# Mutating a minibinder against CGI-121

The target was the archaeal kinase binding protein CGI-121: MTRKPEKNNENIAIIGFRNVKIENINTFLEQFRNKTKDVPIQFFDAQKVASSQHMYFAALNTLNAFKKKTNISKNMAVESLLYASAQRQIEKAVNMLGIKQNSSEVVALIIAKDTHEKDNYIRLVTKTIPGERDDNVVELTDKKVNTLKKLFKISDLEFEAKLKKQGLEKEALIDLILERMALLVTKS

The starting design was a 67-residue minibinder: MSVEKYRSVIASVRERKNRVEKVLADSSDDMPPIEKRVLKSALEWLDRLLPKYQQKLAEAIAAEAAQ

The site was mostly helical, with nonpolar target residues such as Phe57, Leu157 and Leu178 among charged ones such as Glu158, Lys162 and Glu179. The binder's second helix made most of the contacts, with its first helix alongside. All structures and outcomes here were computed from predicted interfaces, not measured.

## p.Val20Ala and p.Pro33Leu

This variant scored level with the starting design, which was kept. Binder residue 20 only grazed target Leu183 as either valine or alanine, so shortening it removed little. Leu33 replaced proline's packing against target Glu6 with a backbone hydrogen bond.

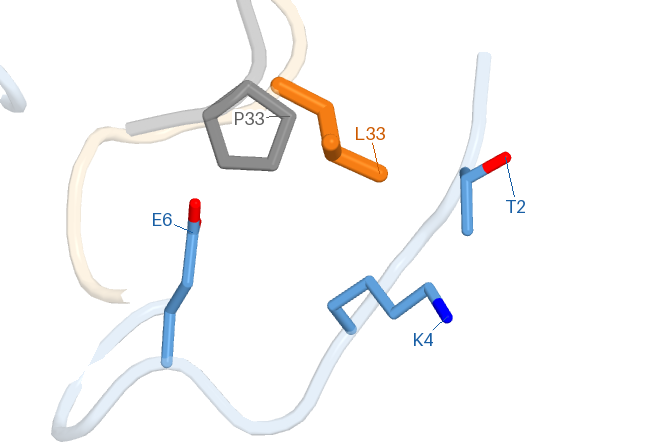
The p.Pro33Leu mutation near target Thr2, Lys4 and Glu6, with the old side chain gray, the new one orange and target residues blue. Here and below, any dashes link polar atoms that lie close in one sampled model; the description keeps to bonds found in a majority of the models.

## p.Arg19Phe, p.Ser41Gly and p.Arg48Lys

These mutations scored far below the starting design and were discarded. Binder Arg19 had rested against target Lys187, while Ser41 and Arg48 had hydrogen-bonded to target Lys162 and the Ala161 backbone, respectively. The variant could not be placed reliably, leaving its contacts unknown. Glycine lacks serine's hydroxyl and destabilizes helices, one possible cause.

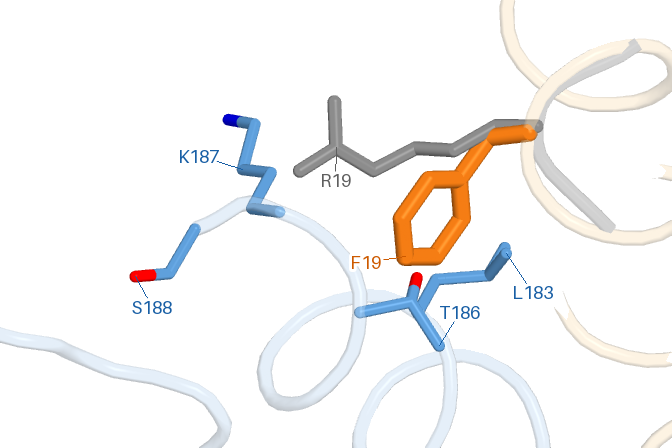
The p.Arg19Phe mutation, overlaid on the earlier design's pose, near target Leu183, Thr186 and Lys187.

## p.Val23Lys and p.Trp45Tyr

Scoring far above the starting design, this variant became the best design so far. Binder Lys23 traded valine's contact with target Thr186 for a hydrogen bond to the Ala182 backbone. Tyr45 kept tryptophan's packing against target Glu158, Ala161, Lys162 and Leu176, still hydrogen-bonded to Glu158, and also reached Glu179. A smaller, hydroxyl-tipped ring may suit this partly charged pocket, although either mutation could have supplied the gain.

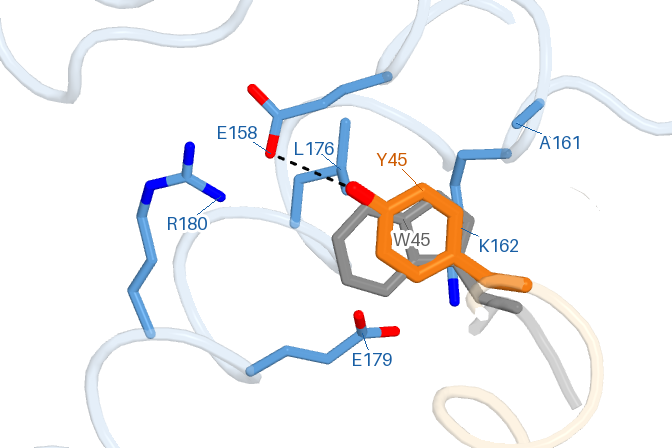
The p.Trp45Tyr mutation among target Glu158, Ala161, Lys162, Leu176 and Glu179.

## p.Arg19Ile and p.Pro32Ser

The pair scored about even with the best design so far and was not retained. Binder Ile19 lost the hydrogen bond that arginine now made to the target's Leu183 backbone, but packed against Leu183 and Thr186. In the binder's loop, Ser32 only brushed target Leu60, where proline had packed.

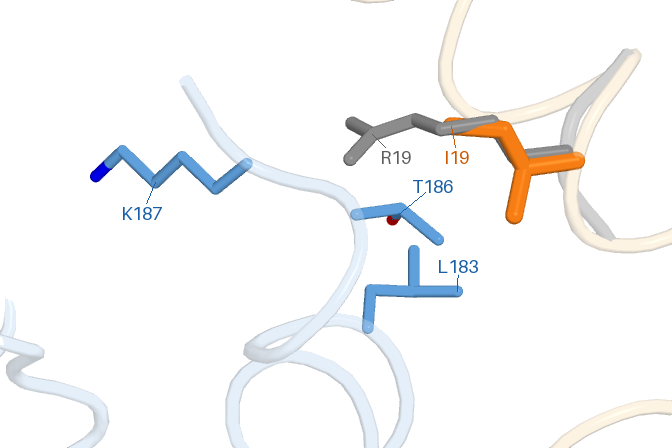
The p.Arg19Ile mutation beside target Leu183, Thr186 and Lys187.

## p.Glu44Leu, p.Leu49Ile and p.Lys52Leu

This combination scored below the best design so far and was dropped. Binder residue 44 had no stable contact before or after, and Ile49 kept leucine's partners, target Leu157, Glu158 and Ala161. Leu52 retained target Leu157 but lost lysine's salt bridge to Glu160 and packing on Glu160 and Ala161. Those losses may have contributed, as may isoleucine's weaker preference for helices.

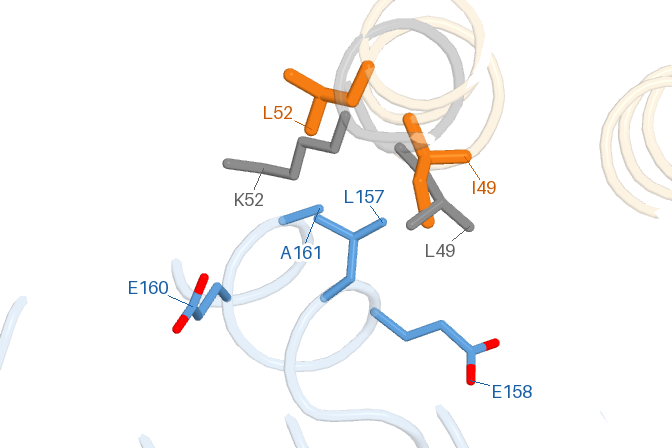
The p.Leu49Ile and p.Lys52Leu mutations facing target Leu157, Glu158, Glu160 and Ala161.

## p.Pro33Arg and p.Val38Ile

The variant scored neither appreciably above nor below the best design so far, which stood. Binder residue 33 shifted from target Glu6 to Pro5. The larger Ile38 added target Asp175 to valine's contacts with Leu178 and Glu179, suggesting room for an extra carbon.

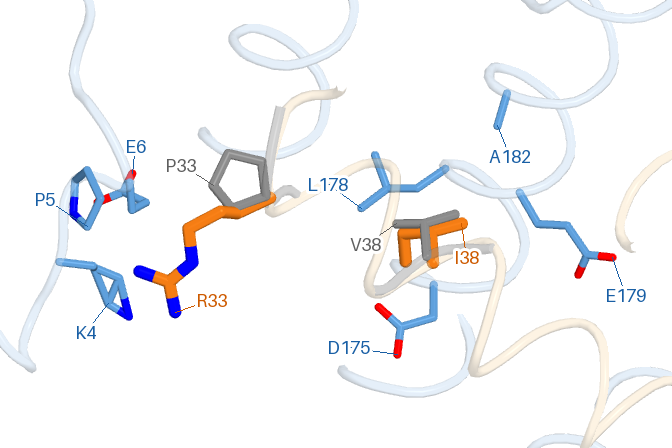
The p.Val38Ile and p.Pro33Arg mutations near target Pro5, Glu6, Asp175, Leu178 and Glu179.

## p.Arg37Tyr and p.Leu46Tyr

These tyrosines scored above the best design so far and were carried forward. Binder Arg37 had formed a hydrogen bond to target Gln53 and a salt bridge to Asp175; Tyr37 instead packed on Arg3 and Asp175 and hydrogen-bonded to the latter. Leu46 had lacked a lasting contact, whereas Tyr46 packed against and hydrogen-bonded to target Glu179. Tyrosine can cover an acidic side chain while donating a hydrogen bond to it, plausibly helping at either position.

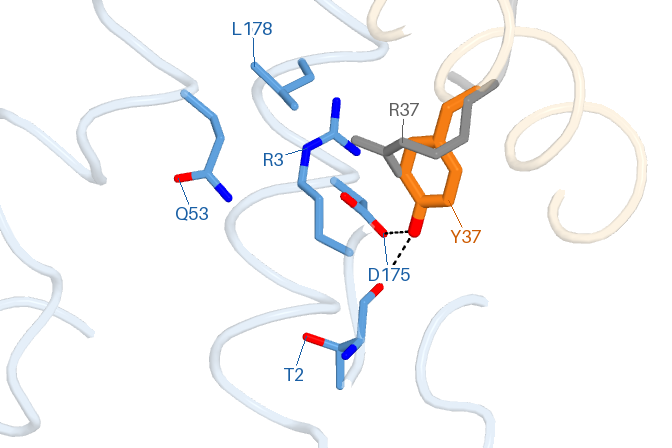
The p.Arg37Tyr mutation near target Arg3, Gln53 and Asp175.

## p.Ile34Met, p.Tyr37Leu and p.Lys56Met

Together these scored far below the best design so far and were rejected. Binder Met34 kept target Gln53, Tyr56 and Phe57 while exchanging Arg3 for Leu60, and residue 56 still touched target Leu157. Leu37, shorter than tyrosine and without a hydroxyl, lost hold of target Arg3 and Asp175. That was the likeliest cause, though binder Glu44 also lost a salt bridge it had acquired with target Lys164.

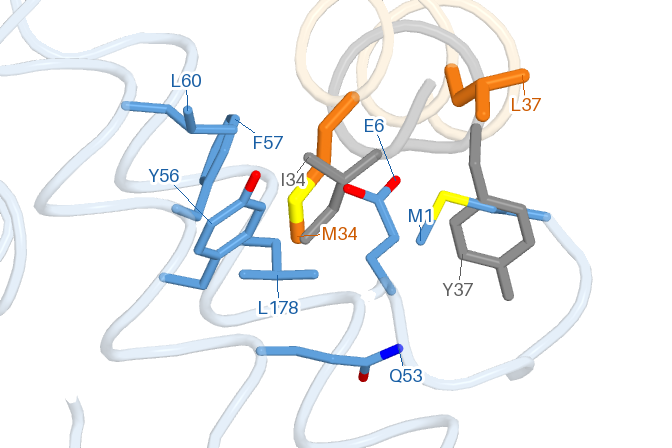
The p.Ile34Met and p.Tyr37Leu mutations near target Gln53, Tyr56, Phe57 and Leu60.

## p.Tyr46Met and p.Arg48His

The result scored far below the best design so far and was set aside. Binder Met46 lost the hydrogen bond to target Glu179 and merely skimmed it and Leu183. His48, shorter than arginine, lost hydrogen bonds to the target backbone at Ala161 and Leu163. Binder Tyr37 also let go of target Asp175, so the disruption appeared to spread.

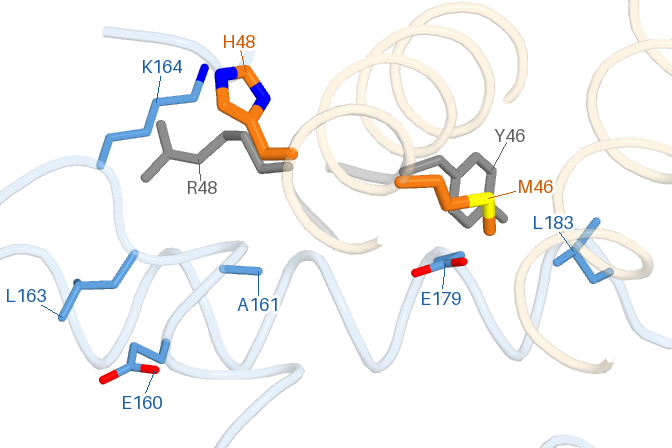
The p.Arg48His and p.Tyr46Met mutations near target Ala161, Leu163, Glu179 and Leu183.

## p.Arg19Ile, p.Pro33Asp and p.Lys52Leu

This variant scored above the best design so far and replaced it. Binder Ile19 packed on target Leu183 without arginine's hydrogen bond, and Asp33 gave up proline's faint contact with target Glu6. Leu52 preserved packing on target Leu157, Glu160 and Ala161; here lysine had no salt bridge to lose. Elsewhere, binder Val38 reached target Phe57, and Tyr45 regained Glu179. Better nonpolar packing may have helped, but Ile19 and Leu52 had each appeared without a gain, so their value may depend on context.

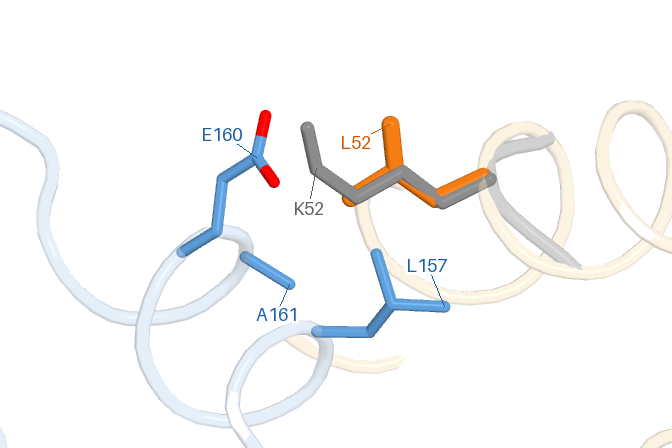
The p.Lys52Leu mutation against target Leu157, Glu160 and Ala161.

## p.Lys23Met and p.Glu35Met

The methionines scored on a par with the best design so far and were not adopted. Binder Lys23 by now hardly touched target Ala182; Met23 packed on Thr186, but binder Ile19 and Val20 left target Leu183. Residue 35 lay against target Phe57 with or without its charge.

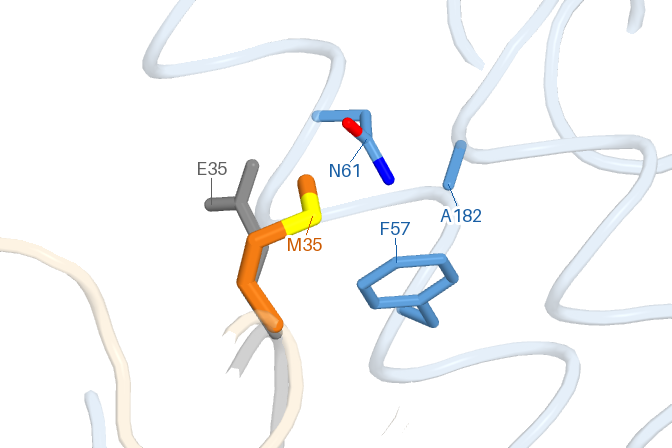
The p.Glu35Met mutation near target Phe57 and Asn61.

## p.Arg48Lys, p.Leu52Ala and p.Tyr53Ile

This set scored far below the best design so far, which remained in place. Binder Lys48 kept the positive charge but lost arginine's hydrogen bond to the target's Ala161 backbone. Ala52 scarcely reached target Leu157 and lost Glu160 and Ala161. Ile53 still packed on target Leu157 but could not replace tyrosine's hydrogen bond to Ser155. Any of these losses could have mattered.

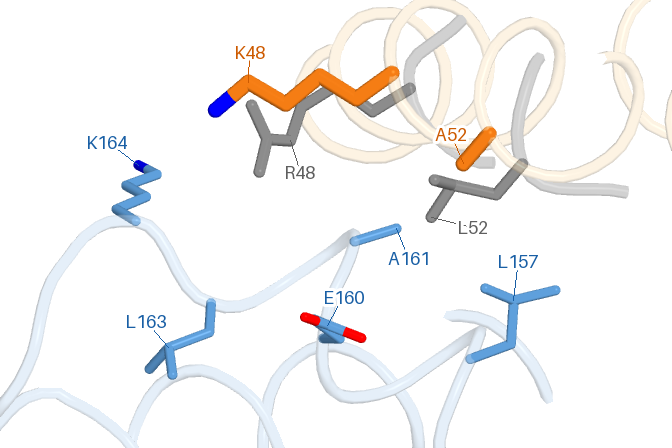
The p.Arg48Lys and p.Leu52Ala mutations near target Leu157, Glu160 and Ala161.

## p.Ile34Leu and p.Lys40Val

The variant scored much like the best design so far and was passed over. Binder Leu34 stayed on target Phe57, exchanged Gln53 and Tyr56 for Glu6 and Leu60, and made a backbone hydrogen bond to Glu6. Residue 40 had no persistent contact in either form.

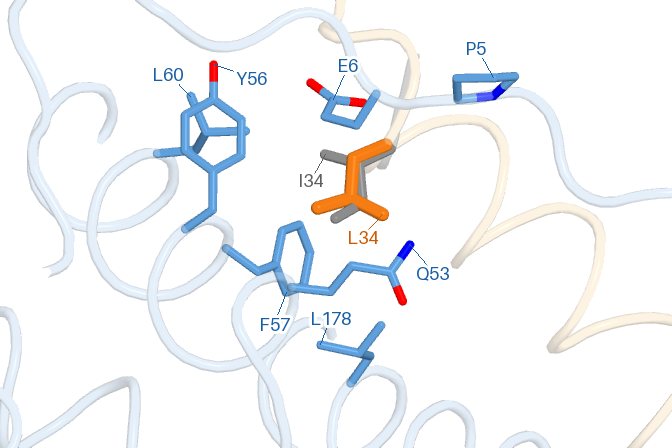
The p.Ile34Leu mutation among target Glu6, Gln53, Tyr56, Phe57 and Leu60.

## p.Asp30Glu and p.Ile34Leu

This pairing scored level with the best design so far, which was kept. Binder Glu30 just reached target Lys67, where aspartate had no steady partner. Leu34 retained target Tyr56 and Phe57 and swapped Gln53 for Pro5 and Leu60. This largely nonpolar patch seemed to accept either isomer.

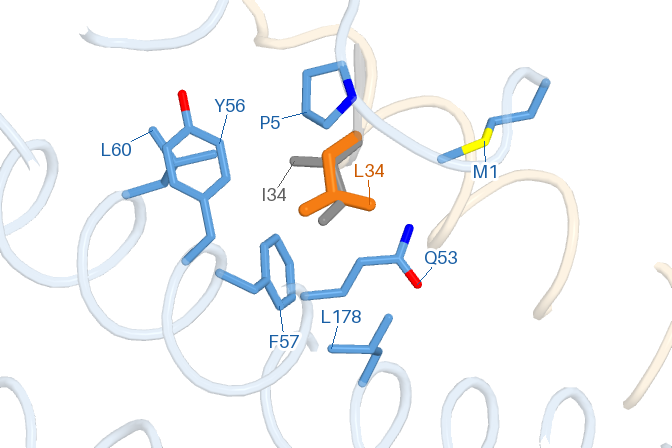
The p.Ile34Leu mutation among target Pro5, Tyr56, Phe57 and Leu60.

## p.Glu44Leu and p.Tyr46His

These mutations scored far below the best design so far and were discarded. Uncharged binder Leu44 lost the salt bridge to target Lys164. His46 still hydrogen-bonded to target Glu179 but no longer packed against it, and binder Arg16 lost its salt bridge there. A hydrogen bond alone may not replace tyrosine, although the mutations were not tested separately.

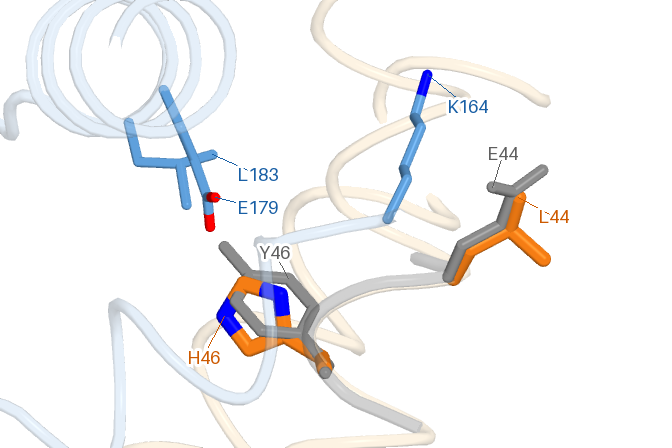
The p.Tyr46His and p.Glu44Leu mutations near target Lys164, Glu179 and Leu183.

## The final design and the target's preferences

The best design overall carried p.Arg19Ile, p.Val23Lys, p.Pro33Asp, p.Arg37Tyr, p.Trp45Tyr, p.Leu46Tyr and p.Lys52Leu. It scored far above the start, with a confidently predicted interface.

Its sequence was: MSVEKYRSVIASVRERKNIVEKKLADSSDDMPDIEKYVLKSALEYYDRLLPLYQQKLAEAIAAEAAQ

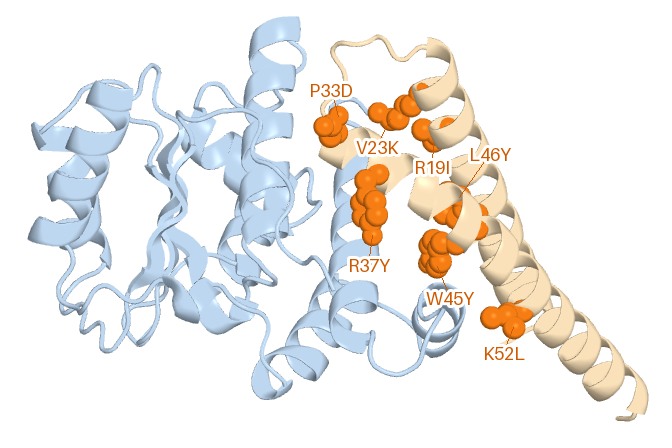
The final complex, with the target pale blue, the binder pale orange and side chains differing from the start as orange spheres.

The predictions favored tyrosines at binder positions 37, 45 and 46, combining packing with hydrogen bonds to target Asp175, Glu158 and Glu179, respectively. They also favored aliphatic side chains at binder positions 34 and 38 against target Phe57, leucines at 49 and 52 over target Leu157 and Ala161, and nonpolar residues at 19 and 20 beside target Leu183. Polar links came from binder Ser41, Glu44, Arg48 and Tyr53 to target Lys162, Lys164, the Ala161 backbone and Ser155, respectively. Binder positions 33, 35 and 40 appeared permissive.

The changes to avoid were removing the tyrosine at binder position 37 or 46, replacing Arg48, and putting leucine at 44. Every variant with one of these scored below the design it came from, but each also carried other mutations, so the individual costs remained inferences.